Engineer: The target is a NUDIX hydrolase from Halobacillus: MYMDVRFEARETRFNYRSAGILIEEGHVLFHKQKGDAYWALPGGGIEIGEKSEDTIIREMKEELGYEVEVIQSLWVAENFFTYHQNDFHELGFYYLLHTNESHLQSGPFYGLEGERLIYQWLPIEALEDYHLQPSFLSKRLQDLPDQIEHVIVEMHE

The starting minibinder is: HRLTIEDMPGEEVDRFRDLIRRIAEAEANGEPSDELYIEAAEVYGELADSGSKAEAQALQDFAREELGDDYEEFEDYRFAPFR

Analyst: Every structure and binding effect discussed here is computed, not measured.

Engineer: Binder Gly45, in helix 2, grazes target His84. Does Gly45 to Leu loosen the binder's hold?

Analyst: Yes, the predicted hold is greatly reduced, and no reliable pose emerges. There may be no room for a large side chain, so Gly45 stays.

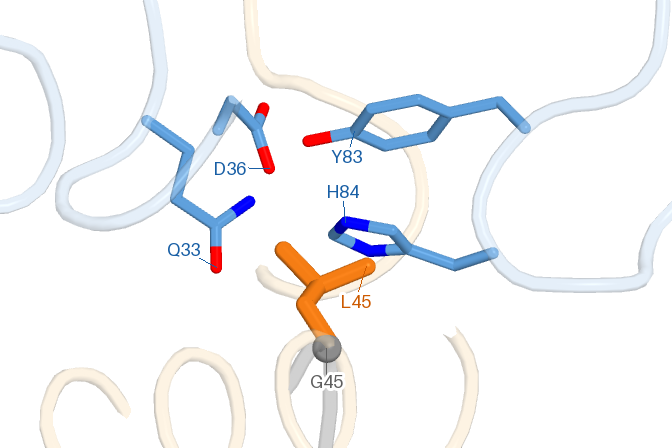
Gly45 to Leu is overlaid on the earlier pose, old residue gray and new orange, with target Gln33, Asp36, Tyr83 and His84 in blue. Dashes in these pictures mark polar contacts in a single prediction; the text counts only contacts that most of the models share.

Engineer: The binder's terminal Arg83 forms salt bridges with target Glu59, Glu63 and Glu113, bonds through its backbone to Arg17 and Gly45, and lies near Arg116. Does the Arg83 to Ala variant bind more tightly?

Analyst: Yes, it is predicted to, and it becomes the working design. Alanine only brushes target Arg13, Gly43 to Gly45, and Arg116, but binder Asp76 and Ala80 gain contacts with that Arg116. Relief of charge repulsion may outweigh the lost salt bridges.

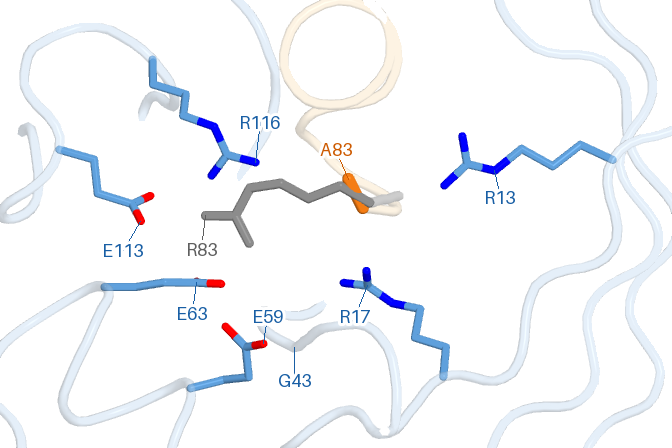
Arg83 to Ala is shown with target Arg13, Arg17, Glu59, Glu63, Glu113 and Arg116.

Engineer: Binder Ser50, in helix 2, has no lasting target contact. Is Ser50 to Ala harmful or helpful?

Analyst: Neither; it is modelled as roughly neutral. Alanine makes no lasting contact either, which probably explains it. Ser50 stays.

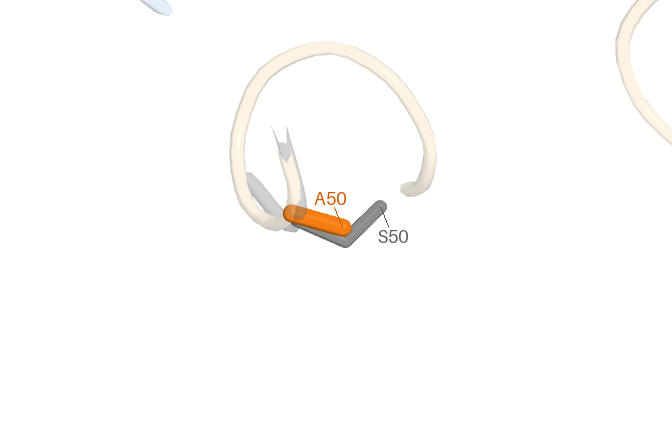
Ser50 to Ala is shown with no target residue nearby.

Engineer: Binder Arg78, in helix 4, hydrogen-bonds to target Asn86. What happens to binding with Arg78 to Ile?

Analyst: Predicted binding improves, and the mutation is kept. Isoleucine lightly touches target Gln33, Tyr83 and His84. The benefit may be indirect: although some contacts elsewhere go, binder Glu42 gains a salt bridge to target Lys34, and binder Asp49 a hydrogen bond to target His84.

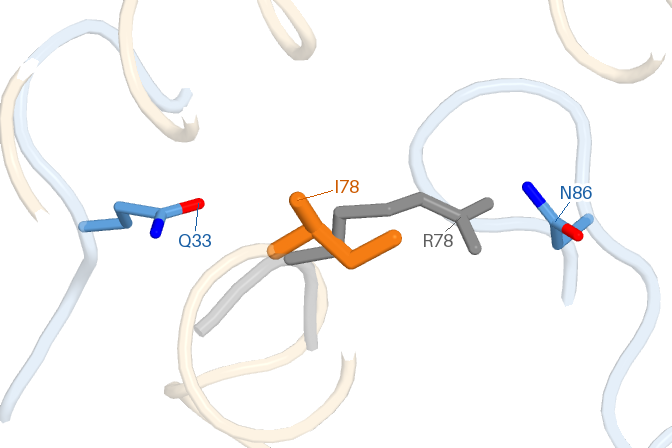
Arg78 to Ile is shown with target Gln33 and Asn86.

Engineer: Binder Ser52, in a loop, skims target Gln85. Does Ser52 to Thr weaken the hold?

Analyst: No, the computed hold is about the same. Threonine skims that residue too, so its extra methyl seems to add little. Ser52 stays.

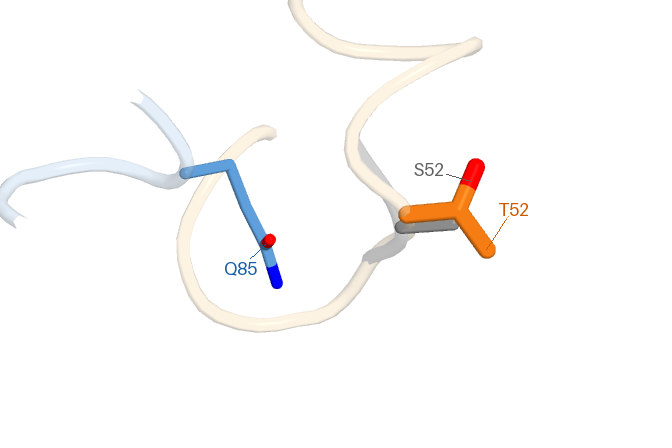
Ser52 to Thr is shown with target Gln85.

Engineer: Binder Lys53, in helix 3, rests against target Gln85 and pairs with Asp87. Binder Phe79 nestles among target Arg13, Tyr83, Asn86 and Phe88. Binder Pro81 sits against target Gln33, Tyr83 and Leu117, its backbone bonding to Arg17 and His31. Does combining Lys53 to Leu, Phe79 to Met and Pro81 to Arg give tighter binding?

Analyst: No, predicted binding is far weaker, with no dependable pose, and the variant is dropped. Losing a salt bridge, aromatic packing or proline's rigidity could each contribute.

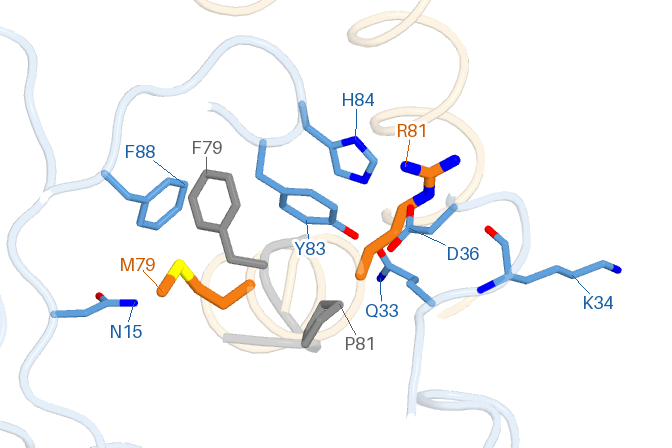
Phe79 to Met and Pro81 to Arg are overlaid on the earlier pose near target Asn15, Gln33, Tyr83 and Phe88.

Engineer: Binder Pro9, in a loop, makes no persistent target contact. Does Pro9 to Ser help or harm the complex?

Analyst: Neither, in the prediction. Serine also lacks a persistent contact, so the position probably matters little to the interface. Pro9 stays.

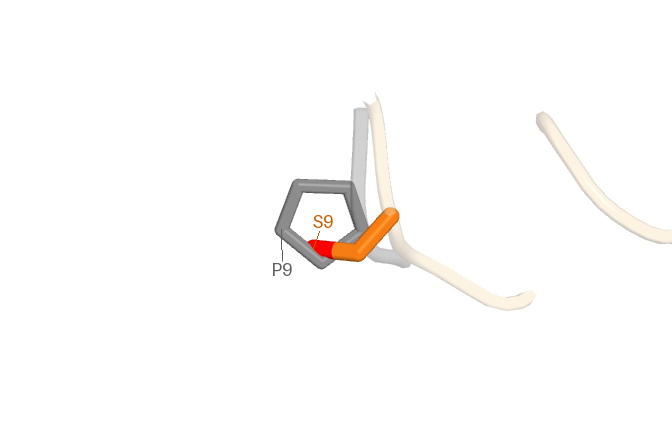
Pro9 to Ser is shown with no target residue nearby.

Engineer: Binder Ala41 and Gly45 graze target Gln33 and His84 respectively, while binder Lys53 meets target Gln85 and Asp87. What happens with Ala41 to Ile, Gly45 to Phe and Lys53 to Leu?

Analyst: Modelled binding deteriorates sharply, and none is kept. The binder cannot be placed with confidence. Crowding at position 45 would fit the earlier leucine result, but the three effects cannot be separated.

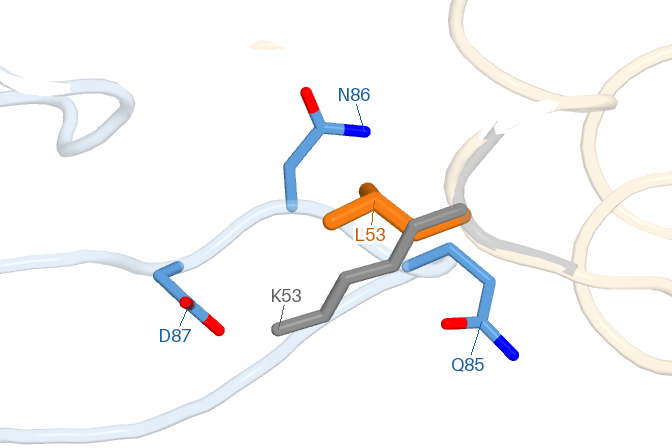
Lys53 to Leu is overlaid on the earlier pose near target Gln85, Asn86 and Asp87.

Engineer: Binder Glu75 pairs with target Arg13, which binder Phe79 also touches. Binder Phe82 lies against target Ala40, Phe81, Tyr83 and Gln133, its backbone bonding to Asn15 and Arg17. Do Glu75 to Lys, Phe79 to Tyr and Phe82 to Tyr reduce the hold?

Analyst: Yes, the predicted hold falls greatly, so the working design stands. The pose shifts, both new tyrosines lack packing against target Tyr83, and binder Lys75 sits near target Arg6. Reversing a charge beside arginines is a plausible cause, though it is not isolated.

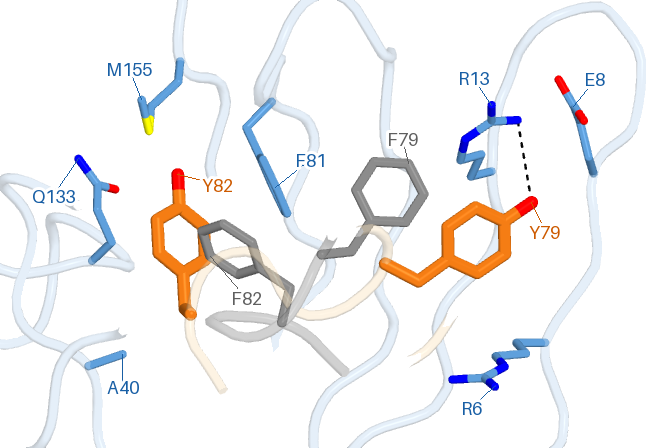
Phe79 to Tyr and Phe82 to Tyr are shown, old binder overlaid on the new pose, with target Arg6, Arg13, Ala40, Phe81 and Gln133.

Engineer: Binder Ala48 touches target His84, while binder Lys53 and Glu75 pair with target Asp87 and Arg13 respectively. Does a variant with Ala48 to Thr, Lys53 to Met and Glu75 to Tyr bind more tightly?

Analyst: No, far less tightly by prediction, and it is discarded. Threonine meets target His84 and Gln85, methionine Gln85 and Asp87, and tyrosine Arg6 and Arg13. Both salt bridges vanish, suggesting that packing is a poor substitute for charge pairing here.

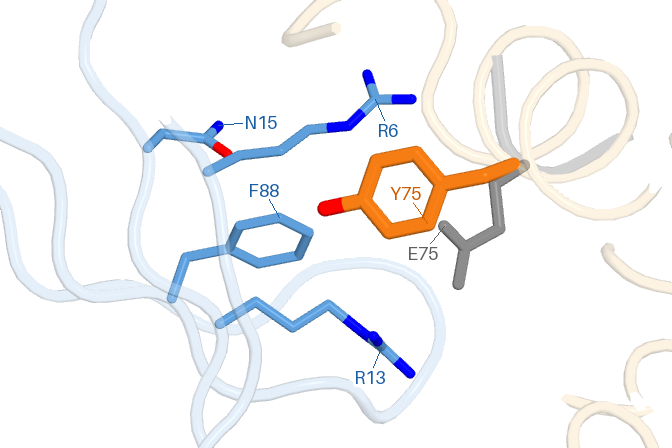
Glu75 to Tyr is shown with target Arg6, Arg13, Asn15 and Phe88.

Engineer: Binder Glu42 pairs with target Lys34, binder Ser50 has no regular partner, and binder Gln60, in helix 3, hydrogen-bonds to target Asn86. Are Glu42 to Gln, Ser50 to Ala and Gln60 to Asp together harmful or helpful?

Analyst: They are predicted to help, and all three join the working design. Glutamine only brushes target Lys34, and alanine stays out of contact. Aspartate forms a salt bridge with target Arg13, despite nearby Glu8. That pairing may drive the gain, but no variant tests it alone.

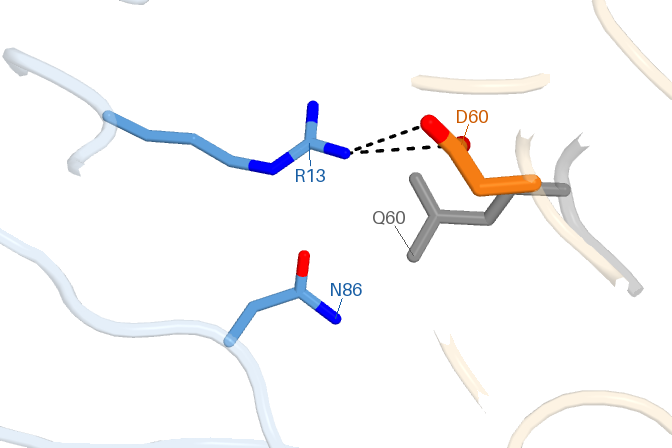
Gln60 to Asp is shown with target Arg13 and Asn86.

Engineer: Binder Ala80, in the tail loop, rests against target Arg116 and Leu117. How does binding respond to Ala80 to Thr?

Analyst: It is expected to deteriorate greatly, so Ala80 stays. Threonine hydrogen-bonds to target Gln33 but stops packing against Arg116, and binder Asp76 and Pro81 lose contacts with target Arg116 and Leu117 respectively. The branched side chain probably disturbs a close fit.

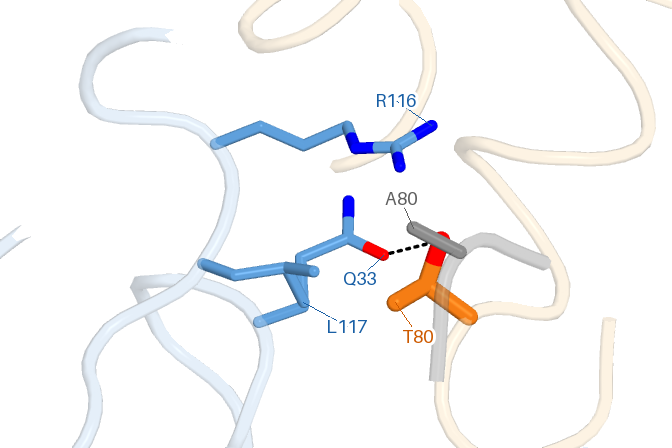
Ala80 to Thr is shown with target Gln33, Arg116 and Leu117.

Engineer: Binder Lys53 still touches target Gln85 and pairs with Asp87. Does Lys53 to Arg loosen the hold?

Analyst: No, the modelled hold is essentially unaffected. Arginine keeps the salt bridge and bonds to the backbone of target Gln85, so either positive residue seems to serve. Lys53 stays.

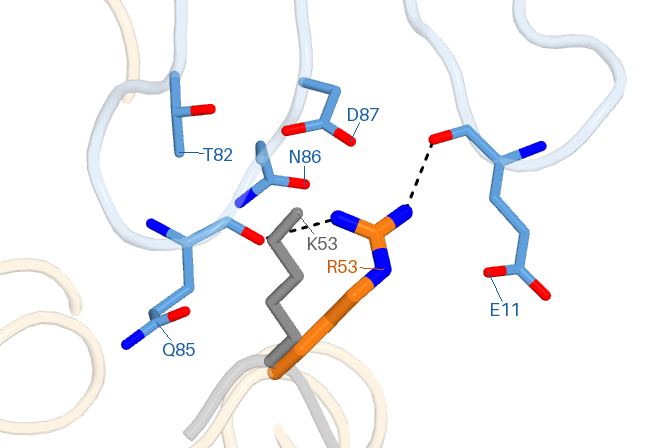
Lys53 to Arg is shown with target Glu11, Thr82, Gln85, Asn86 and Asp87.

Engineer: Binder Ser52 still skims target Gln85. Does Ser52 to Thr tighten binding in the present working design?

Analyst: No, it is predicted to bind about as tightly. The contact again seems too slight to matter, and serine stays.

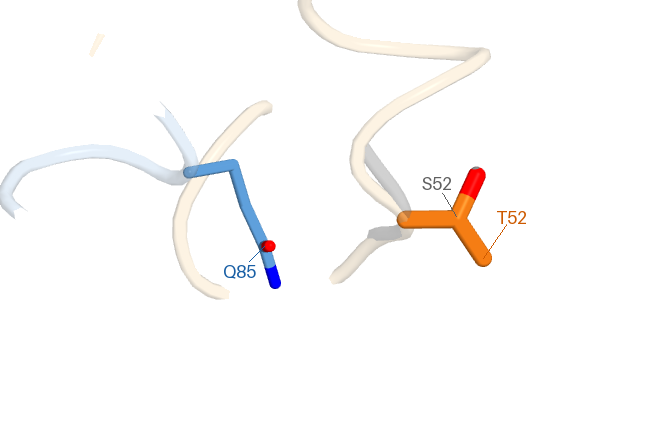
Ser52 to Thr is shown beside target Gln85.

Engineer: Binder Ala83 lightly touches target Arg6, Arg17, Gly43 to Gly45, and Arg116. Is Ala83 to Glu harmful or helpful?

Analyst: Neither; the computed effect is roughly neutral, so Ala83 stays. Glutamate gains a salt bridge to target Arg6 and a backbone bond to target Gly45, perhaps offset by repulsion from target Asp4.

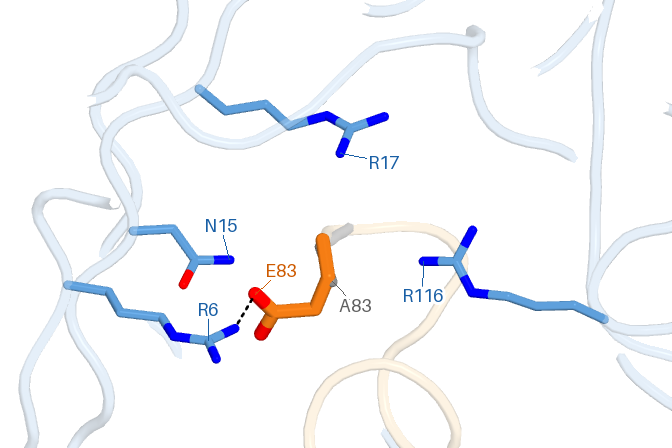
Ala83 to Glu is shown with target Arg6, Asn15, Arg17 and Arg116.

Engineer: Given binder Ser52's glancing contact with target Gln85, what happens with Ser52 to Asn?

Analyst: Predicted binding stays level. Asparagine makes the same faint contact, suggesting that small polar residues are interchangeable here. It is not adopted.

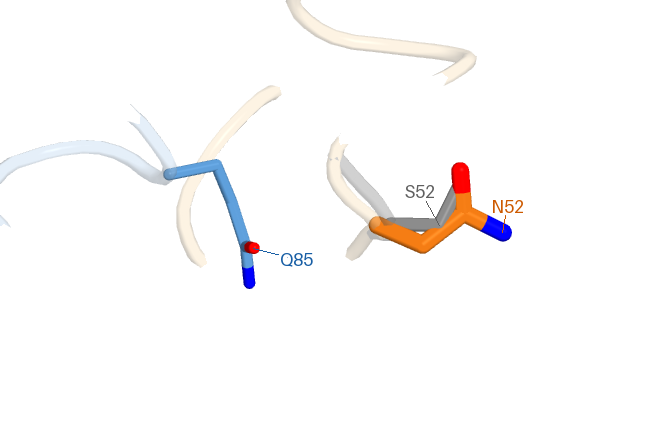
Ser52 to Asn is shown with target Gln85.

Engineer: Binder Phe82 still lies against target Ala40, Phe81, Tyr83 and Gln133. Does Phe82 to Tyr alone reduce the hold?

Analyst: No, the predicted hold is about the same, and Phe82 stays. Tyrosine preserves the packing and backbone bonds, so its hydroxyl appears tolerated. The earlier loss with this mutation therefore more likely involves the changes at binder positions 75 or 79.

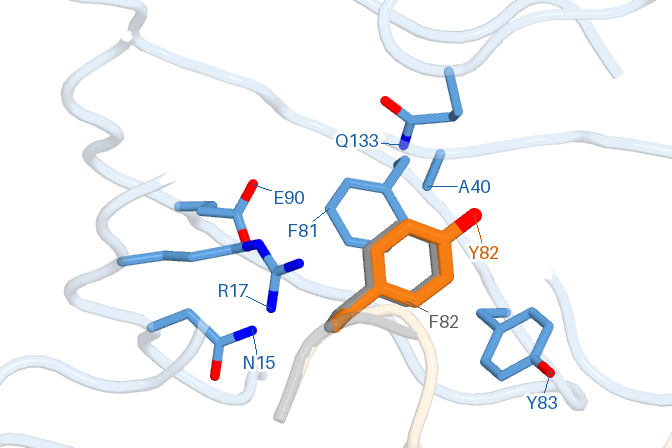
Phe82 to Tyr is shown with target Asn15, Arg17, Ala40, Phe81, Tyr83 and Gln133.

Engineer: Binder Pro81 fits against target Gln33, Tyr83 and Leu117. Does the Pro81 to Trp variant bind more tightly?

Analyst: No, modelled binding is far weaker, and proline stays. Tryptophan keeps the backbone bonds to target Arg17 and His31 but trades Gln33 and Leu117 for Tyr38 and Gln133. Binder Phe82 also loses its bond to target Asn15. Proline's compact, rigid ring probably shapes the tail to fit.

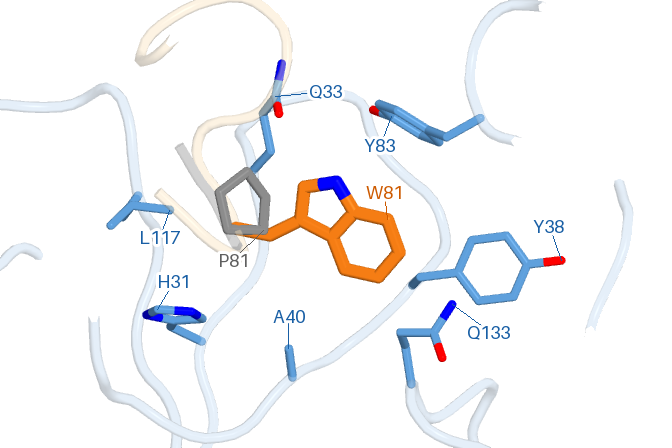
Pro81 to Trp is shown with target His31, Gln33, Tyr38, Tyr83, Leu117 and Gln133.

Engineer: Which design is best overall?

Analyst: The one carrying Glu42 to Gln, Ser50 to Ala, Gln60 to Asp, Arg78 to Ile and Arg83 to Ala. It is predicted to bind far better than the start, with a confidently modelled interface.

Its sequence is: HRLTIEDMPGEEVDRFRDLIRRIAEAEANGEPSDELYIEAAQVYGELADAGSKAEAQALDDFAREELGDDYEEFEDYIFAPFA

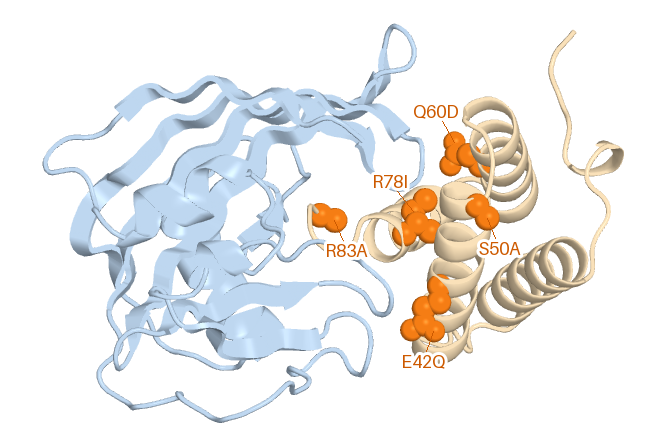
The final complex shows the target in pale blue and the binder in pale orange, with side chains changed from the start as orange spheres.

Engineer: What does this target want from a binder?

Analyst: The predictions favor a closely fitted binder tail: Phe79 against target Tyr83 and Phe88, small Ala80 and rigid Pro81 against target Leu117, and Phe or Tyr at 82, with backbone bonds to target Asn15, Arg17 and His31. They prefer Ile at binder position 78 and Ala or Glu at 83 over arginine.

They also appear to favor Lys or Arg at binder position 53 for target Asp87, and acidic residues at 60 and 75 for target Arg13, though that evidence comes mostly from combined mutations. Binder positions 9, 50 and 52 tolerate the changes tried. The predictions argue against bulk at binder positions 45 and 81, branching at 80, and assuming that one more hydrogen bond or salt bridge means a better complex.